# Mutating a nanobody against a phage repressor

Our target was the bacteriophage CI repressor from the Pseudomonas putida group.

Target sequence: MSSVFFASVLLRLKQLTGSNTDVQLARALNVSPQTLSSWKVRASVPYSLCVELARQNACSLDWLLLGEGTLANQPDAQSDWESAALDDLRSLSLADRQAALLFIKDKQRIQELERKLDRLASRVADTLPG

Starting nanobody, numbered sequentially along its chain: QVQLQESGGGLVQPGGSLRLSCAASGSISRFQLMGWYRQPPGKQREWVATIFNNNRTNYADSVKGRFAISRDNAKNTVYLQMNDLKPEDTAVYYCNALRGFEVSWGQGTQVTVSS

In silico complex, binder last:
Amino acid sequence: MSSVFFASVLLRLKQLTGSNTDVQLARALNVSPQTLSSWKVRASVPYSLCVELARQNACSLDWLLLGEGTLANQPDAQSDWESAALDDLRSLSLADRQAALLFIKDKQRIQELERKLDRLASRVADTLPG
Amino acid sequence: QVQLQESGGGLVQPGGSLRLSCAASGSISRFQLMGWYRQPPGKQREWVATIFNNNRTNYADSVKGRFAISRDNAKNTVYLQMNDLKPEDTAVYYCNALRGFEVSWGQGTQVTVSS
Repeated sequence: MSSVFFASVLLRLKQLTGSNTDVQLARALNVSPQTLSSWKVRASVPYSLCVELARQNACSLDWLLLGEGTLANQPDAQSDWESAALDDLRSLSLADRQAALLFIKDKQRIQELERKLDRLASRVADTLPG
Repeated sequence: QVQLQESGGGLVQPGGSLRLSCAASGSISRFQLMGWYRQPPGKQREWVATIFNNNRTNYADSVKGRFAISRDNAKNTVYLQMNDLKPEDTAVYYCNALRGFEVSWGQGTQVTVSS
């Protein structure tokens, strides 16, 4: 648990700061590479730094430590509708949920077929007048 | 256990463009982040770009301004639009996804940039 837990936290820290290497991460976190190396050797999550980063980046500790929820600051309307849709699905009975998911799948198939037909229609139109 | 499959790789001339796709076997809306990595010939795998579940993005300095990561939750697919390609972009490109403590990797797609 602790080594897998630490590895996931480290990955999220690197991705959040845009760091490719441990040296880049240490610089982004304003710590020495020796400090970061010590964390890695002990699989020791720097919780006080995680709290500070969560506060600075307006992300939740659940996201950073546990990989749960959405990265904070939710002005994105697309993210809002996704959360609402998930809540709606969770509120349904199992049977109704399965029926709703099949309906969504059918709509996706129809949209893909329509897109393919539009591409074929364009190719036919391109060949007619020369 | 989500499976990831990359596509869209190929041979392209310098200055050209490619769009990579990473199709997931399940819903991608539950991943807290998805990203692209690449492994150049004879080198270690390196990070390229990440998209978070709030749609914020981050890029490696070497690709910033040329590459764009995006996602389509309806199609369970993450994309990497690669513009102004250079010979040093030649690599096998891998997508990954992180949910909780689990990392999933694709098998990779070859991108070759040469005249």

Every structure and binding outcome here came from computational prediction, and none was measured.

## CDR2 and its neighbours

We began with two binder mutations, threonine in place of Phe52 and isoleucine in place of Leu98. Our model estimated that they diminished binding, so the starting design remained our baseline. Phe52, in CDR2, had rested against the target's Gln15, Leu16, Trp63 and Leu71, while Leu98, in CDR3, met the target's Leu11 and Arg12. A small, polar threonine probably covered that largely hydrophobic patch poorly, but the candidate had no reliable pose in which to check.

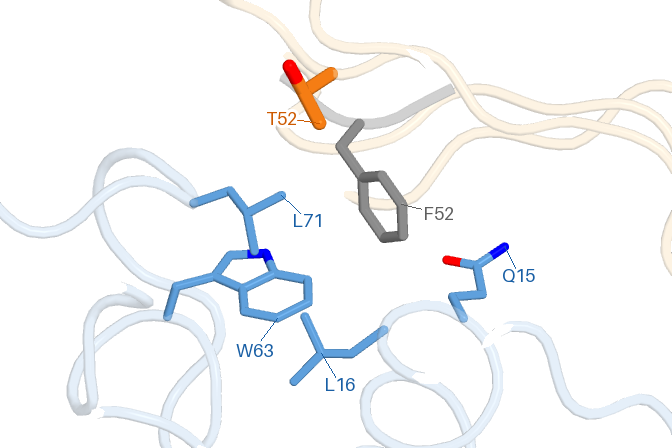
Threonine in place of Phe52, with the old side chain gray, the new one orange, and target residues Gln15, Leu16, Trp63 and Leu71 blue. Only one of the repeated predictions is pictured each time, with dashes for its possible hydrogen bonds; the text follows the consensus of the predictions, so the two can differ.

Next came lysine in place of Arg30, isoleucine in place of Asn54 and arginine in place of Asn55. Given these mutations, predicted binding dropped. Of the original residues, only Asn54 had made a substantial contact, with the target's Leu71. Asn55 grazed the target's Gln78, and Arg30 had no consistent partner. With the new arrangement uncertain, these sparse contacts did not explain the loss.

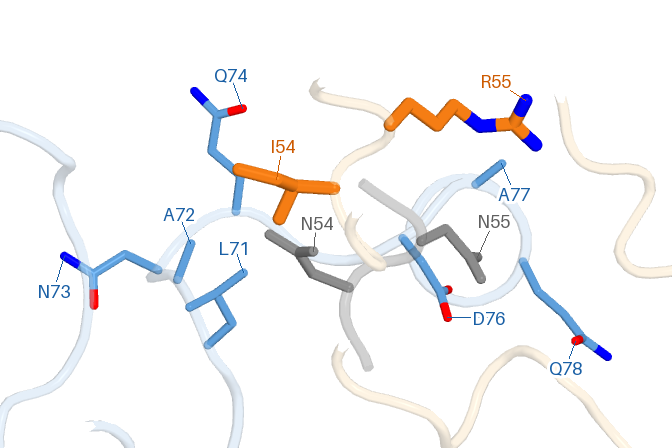
Isoleucine in place of Asn54 and arginine in place of Asn55, near target Leu71, Ala72, Gln74 and Gln78.

With arginine in place of Thr50 and leucine in place of Gly100, the binder was predicted to underperform the baseline. Thr50 had hydrogen-bonded to the target's Gln15, and the backbone of Gly100 to the target's Arg12. A long arginine may have fitted badly where a compact hydroxyl-bearing side chain had served, although the model could not place this candidate with confidence.

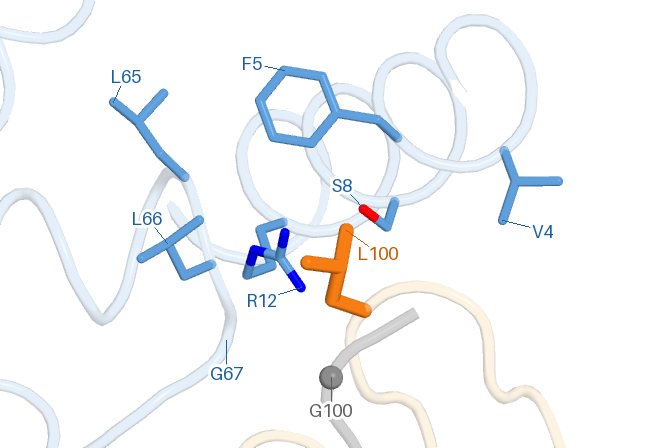
Leucine in place of Gly100, overlaid near target Ser8, Arg12, Leu66 and Gly67.

For valine in place of Phe52 and leucine in place of Val103, the computed verdict was probably a worse binder. Val103 had only brushed the target's Leu11, so suspicion fell on position 52. Valine is hydrophobic, but it was presumably too short to span the target's Leu16, Trp63 and Leu71. No dependable pose emerged.

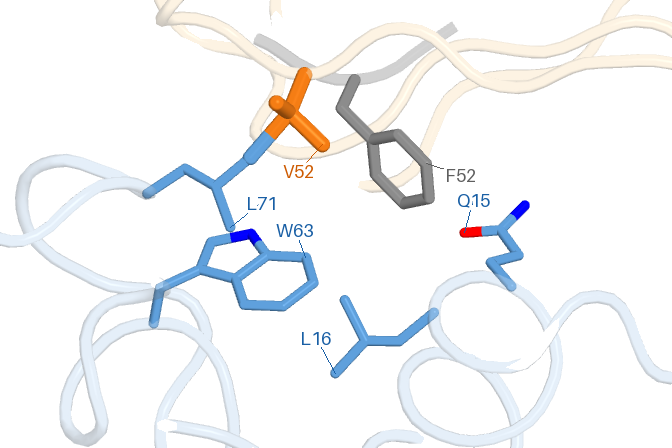
Valine in place of Phe52, among target Gln15, Leu16, Trp63 and Leu71.

Another candidate carried valine in place of both Arg56 and Asn58, and its predicted affinity decreased relative to the baseline. Arg56 had leaned on the target's Leu71, while Asn58 hydrogen-bonded to the target backbone at Gln15 and Leu16 and touched Gly18. Short, nonpolar valines offered neither reach nor polar groups, which may have mattered, but their contacts remained unresolved.

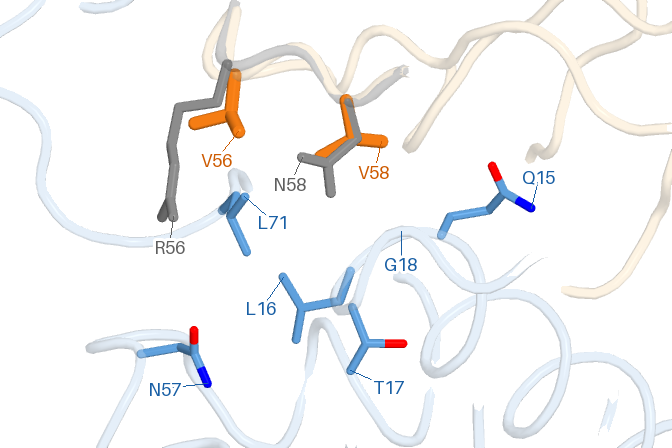
Valine in place of Arg56 and Asn58, overlaid near target Gln15, Leu16, Gly18 and Leu71.

Our model estimated that methionine in place of Phe52, together with serine in place of Asn58, weakened binding. Methionine is sizeable and greasy, but it lacks the flat ring that had met the target's Trp63 and Leu71. Serine also shortened the reach toward the target's Leu16 and Gly18. Without a trustworthy structure, either mutation could have been responsible.

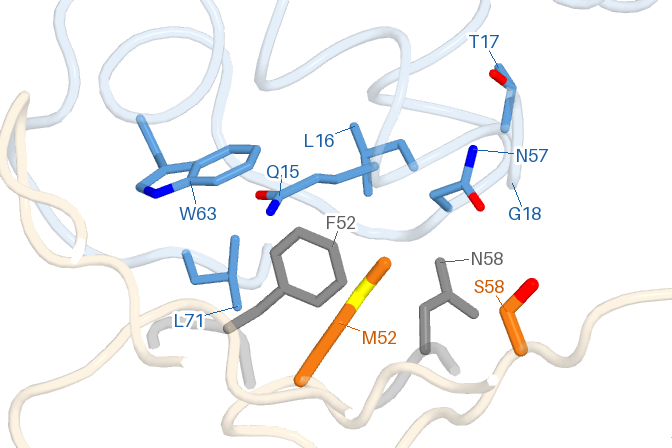
Methionine in place of Phe52 and serine in place of Asn58, near target Gln15, Leu16, Trp63 and Leu71.

Given leucine in place of Phe52 and phenylalanine in place of Asn55, modelled binding fell, and the binder's placement became uncertain. Asn55 had been peripheral, just reaching the target's Gln78. Adding a ring there apparently did not compensate for removing the one beside the target's Trp63.

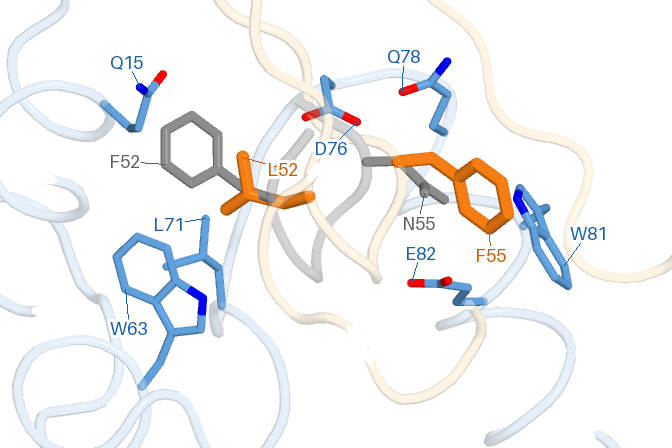
Leucine in place of Phe52 and phenylalanine in place of Asn55, near target Trp63, Leu71, Gln78 and Trp81.

## Along the target's N-terminal helix

With methionine in place of Leu33 and lysine in place of Gly100, the binder was predicted to outperform the baseline. In CDR1, Leu33 had touched only the target's Gln15, whereas the longer methionine also reached its Leu11, Arg12 and Trp63. In CDR3, Lys100 kept the backbone hydrogen bond to the target's Arg12 and added a salt bridge to Glu68, on a target loop. Broader packing and charge pairing were both plausible contributors, and we could not separate them. Both mutations entered the new baseline.

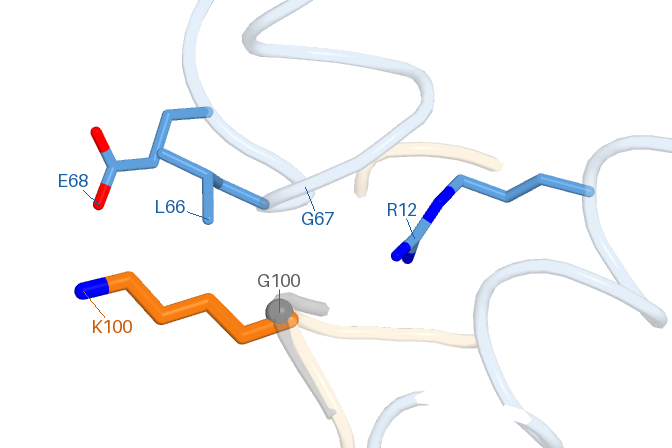
Lysine in place of Gly100, near target Arg12, Leu66, Gly67 and Glu68.

On that background, threonine in place of Asn54 and tryptophan in place of Phe101 probably made a far worse binder, according to the prediction. Asn54 had lain against the target's Leu71, and Phe101 against Phe5 in the target's helix. Tryptophan's double ring may have been too bulky there, or branched threonine may have disturbed CDR2. The model offered no firm pose to decide between them.

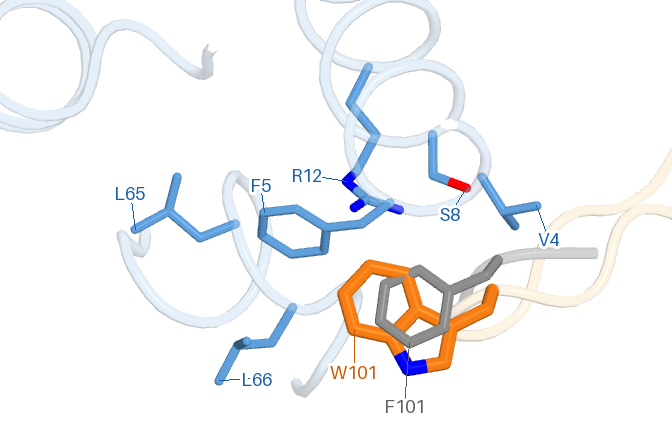
Tryptophan in place of Phe101, near target Val4, Phe5, Ser8 and Leu66.

The next candidate combined tyrosine in place of Phe52, alanine in place of Leu98 and tryptophan in place of Phe101. Its computed affinity decreased sharply relative to the baseline, and its geometry was unresolved. Alanine removed most of the side chain that had met the target's Arg12, tyrosine added a hydroxyl to the ring facing the target's Trp63, and tryptophan enlarged the ring facing its Phe5. Any of these could have spoiled the fit.

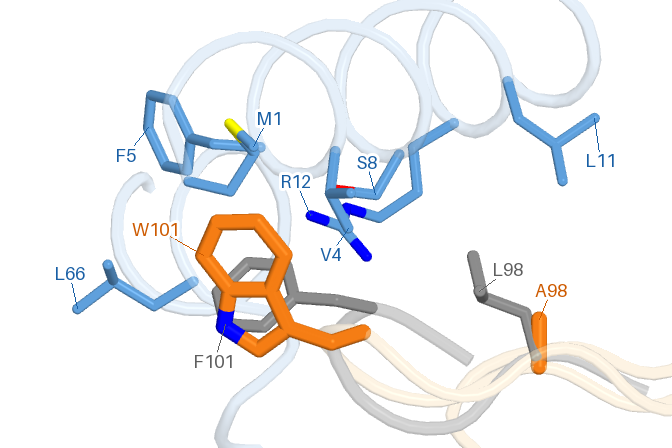
Tryptophan in place of Phe101 and alanine in place of Leu98, overlaid near target Phe5, Leu11 and Arg12.

Our model estimated that alanine in place of Arg56 and leucine in place of Phe101 greatly diminished binding. The original side chains had covered the target's Leu71 and Phe5, respectively. Both replacements were smaller, so lost packing at two separate spots was a reasonable guess, though we had no reliable new contacts to inspect.

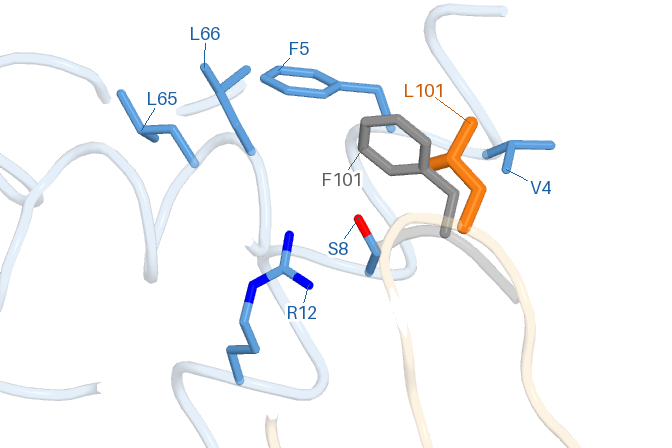
Leucine in place of Phe101, overlaid near target Val4, Phe5, Ser8 and Leu66.

## Around the target's Gln15 and Trp63

Given tryptophan in place of Phe52, threonine in place of Asn58 and serine in place of Lys100, predicted binding dropped steeply. Serine could not reproduce the salt bridge to the target's Glu68, and tryptophan may have crowded the target's Gln15, Trp63 and Leu71. The amide that had bonded to the target backbone was gone too. No convincing pose was available to apportion the blame.

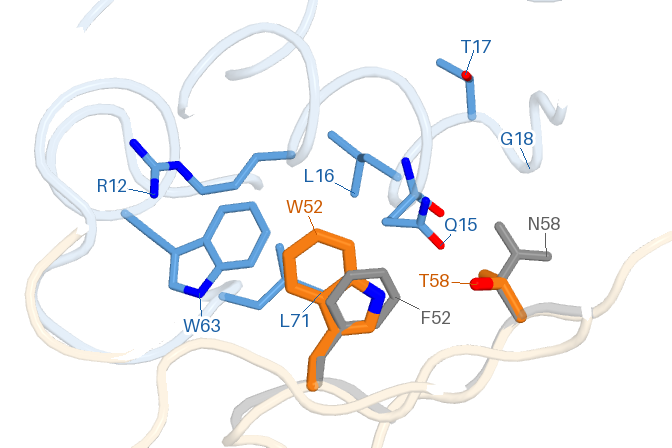
Tryptophan in place of Phe52 and threonine in place of Asn58, overlaid near target Gln15, Leu16, Trp63 and Leu71.

With leucine in place of Phe52 and asparagine in place of Phe101, the binder was expected to fall far short of the baseline. Notice that this removed two aromatic rings, one facing the target's Trp63 and the other its Phe5. A small polar amide seemed an especially poor partner for Phe5, although the model never settled on an arrangement.

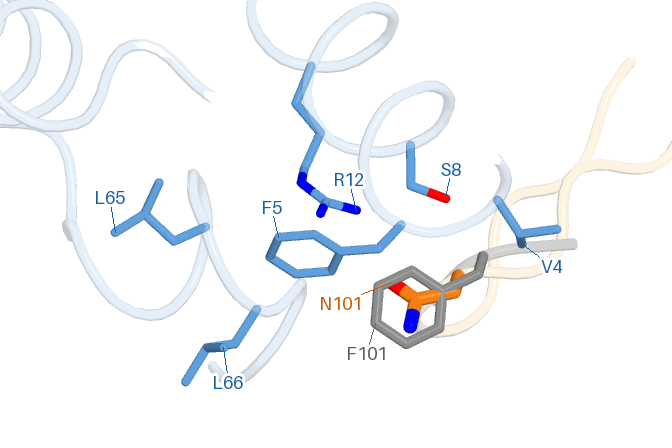
Asparagine in place of Phe101, near target Val4, Phe5, Ser8 and Leu66.

Then came tyrosine in place of Phe52, serine in place of Arg56 and tryptophan in place of Asn58, which the model marked as probably a much worse binder. Two side chains touching the target's Leu71 changed together, and a bulky ring replaced the amide beside the target's Gln15 and Leu16. CDR2 may no longer have matched that surface, but its new contacts could not be established.

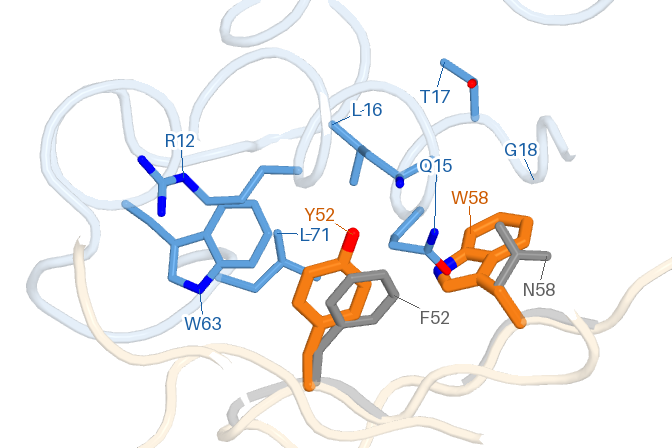
Tryptophan in place of Asn58 and tyrosine in place of Phe52, overlaid near target Gln15, Leu16, Gly18 and Trp63.

## Across the three binding loops

Another candidate had phenylalanine in place of Met33, glycine in place of Asn55 and glutamate in place of Val103. Its predicted affinity increased relative to the baseline. Phe33 kept the target's Leu11, Arg12 and Gln15 as partners but lost Trp63. Glu103 settled against the target's Leu11, which the shorter valine had only skimmed, and position 55 had no steady partner before or after.

Elsewhere, the binder's Arg56 gained a hydrogen bond to the target backbone at Ala58. Meanwhile, the target's Gln15 lost its hydrogen bond with the binder's Trp47 and its packing against both Trp47 and Thr50. This mixed exchange did not clearly explain the gain. All three mutations were carried forward.

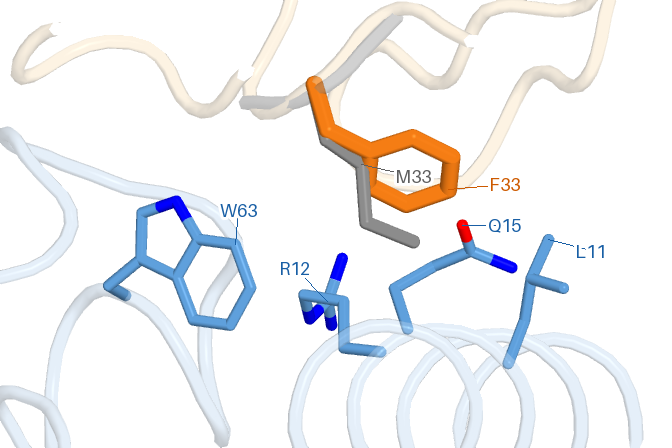
Phenylalanine in place of Met33, overlaid near target Leu11, Arg12, Gln15 and Trp63.

Our model estimated that lysine in place of Asn58 and tyrosine in place of Phe101 boosted binding. Lys58 gave up asparagine's hydrogen bonds to the target backbone and instead lay along the target's Leu16, Thr17 and Gly18. A helix ends there, and a helix's C-terminal end often suits a positive charge. Tyr101 preserved the contacts that phenylalanine had by then made with the target's Val4, Phe5 and Ser8.

The whole pose also shifted. The binder's Phe33 traded the target's Leu11 for Trp63, its Thr50 again pressed against the target's Gln15, and its Arg56 added a hydrogen bond to the target backbone at Asn57. The benefit may therefore have come partly from reseating the binder. This candidate became the baseline.

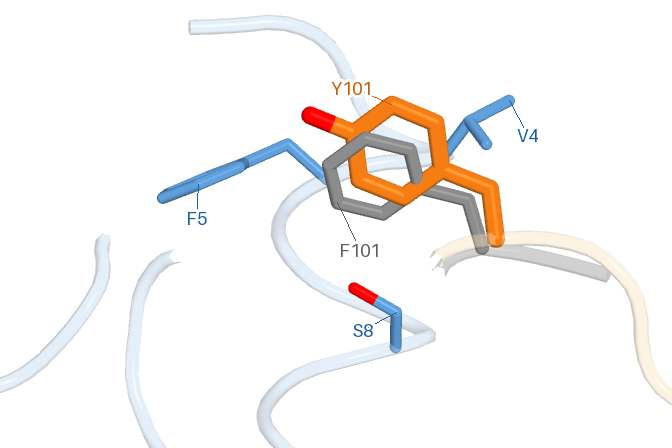
Tyrosine in place of Phe101, overlaid near target Val4, Phe5 and Ser8.

Given tryptophan in place of Phe52 and isoleucine in place of Glu103, modelled binding fell sharply, so neither mutation was kept. Phe52 had nestled among the target's Gln15, Leu16, Trp63 and Leu71, where a larger ring may not have fitted. Branched isoleucine may also have failed to mimic glutamate's contact with the target's Leu11. The pose was too uncertain to test either idea.

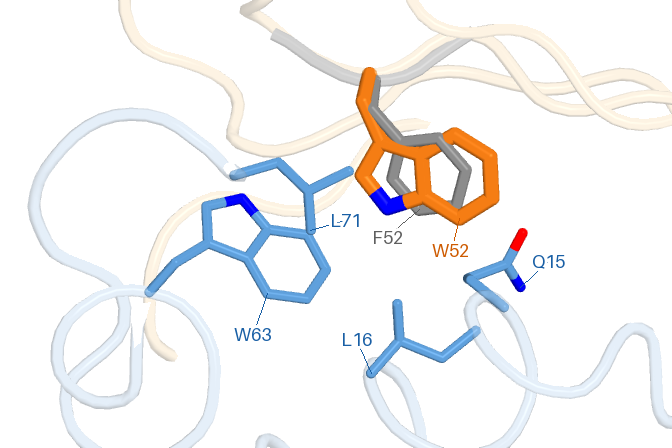
Tryptophan in place of Phe52, overlaid among target Gln15, Leu16, Trp63 and Leu71.

## The interface as a whole

The best design overall carried Phe33, Gly55, Lys58, Lys100, Tyr101 and Glu103. It was predicted to bind far better than the start, with a confidently modelled interface.

Its sequence: QVQLQESGGGLVQPGGSLRLSCAASGSISRFQFMGWYRQPPGKQREWVATIFNNGRTKYADSVKGRFAISRDNAKNTVYLQMNDLKPEDTAVYYCNALRKYEESWGQGTQVTVSS

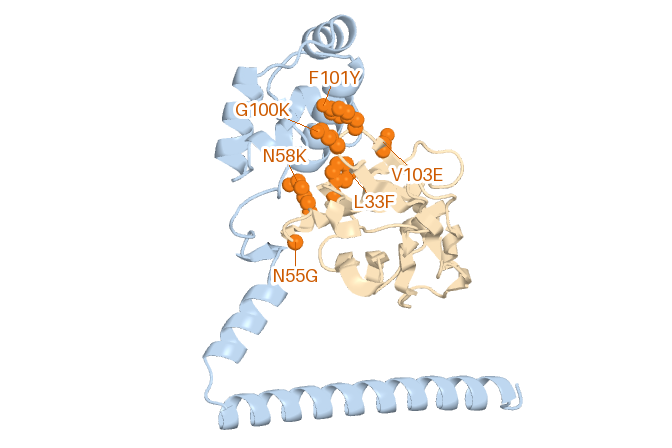
The final complex, with the target pale blue, the binder pale orange and the side chains that differ from the start as orange spheres.

So what did this target want from a binder? At the centre, the predictions favored phenylalanine at binder position 52, against the target's Gln15, Leu16, Trp63 and Leu71. Polar contacts surrounded it: the binder's Tyr37 and Thr50 hydrogen-bonded to the target's Gln15, and the binder's Gln32 and Asn53 to the target's Trp63 and the loop beyond it. The binder's long Arg56 reached both Leu71 and the backbone of the target, while framework Trp47 met the target's Gly18 and Asn20. Binder positions 32, 37, 47 and 53 were never varied, so their importance rested on modelled contacts alone.

Along the target's helix, the predictions favored a large hydrophobic side chain at binder position 33, leucine at 98, a single aromatic ring at 101 and glutamate at 103. They also favored lysine at 58, by the helix end, and lysine at 100, opposite the target's Glu68.

They disfavored candidates that replaced the binder's Phe52, whether with something smaller or with another aromatic. The same held for those that shortened Arg56, replaced Thr50, Asn54 or Leu98, or put tryptophan, leucine or asparagine at 101. Because every candidate carried several mutations, these preferences belonged to combinations, and no single mutation's effect was isolated.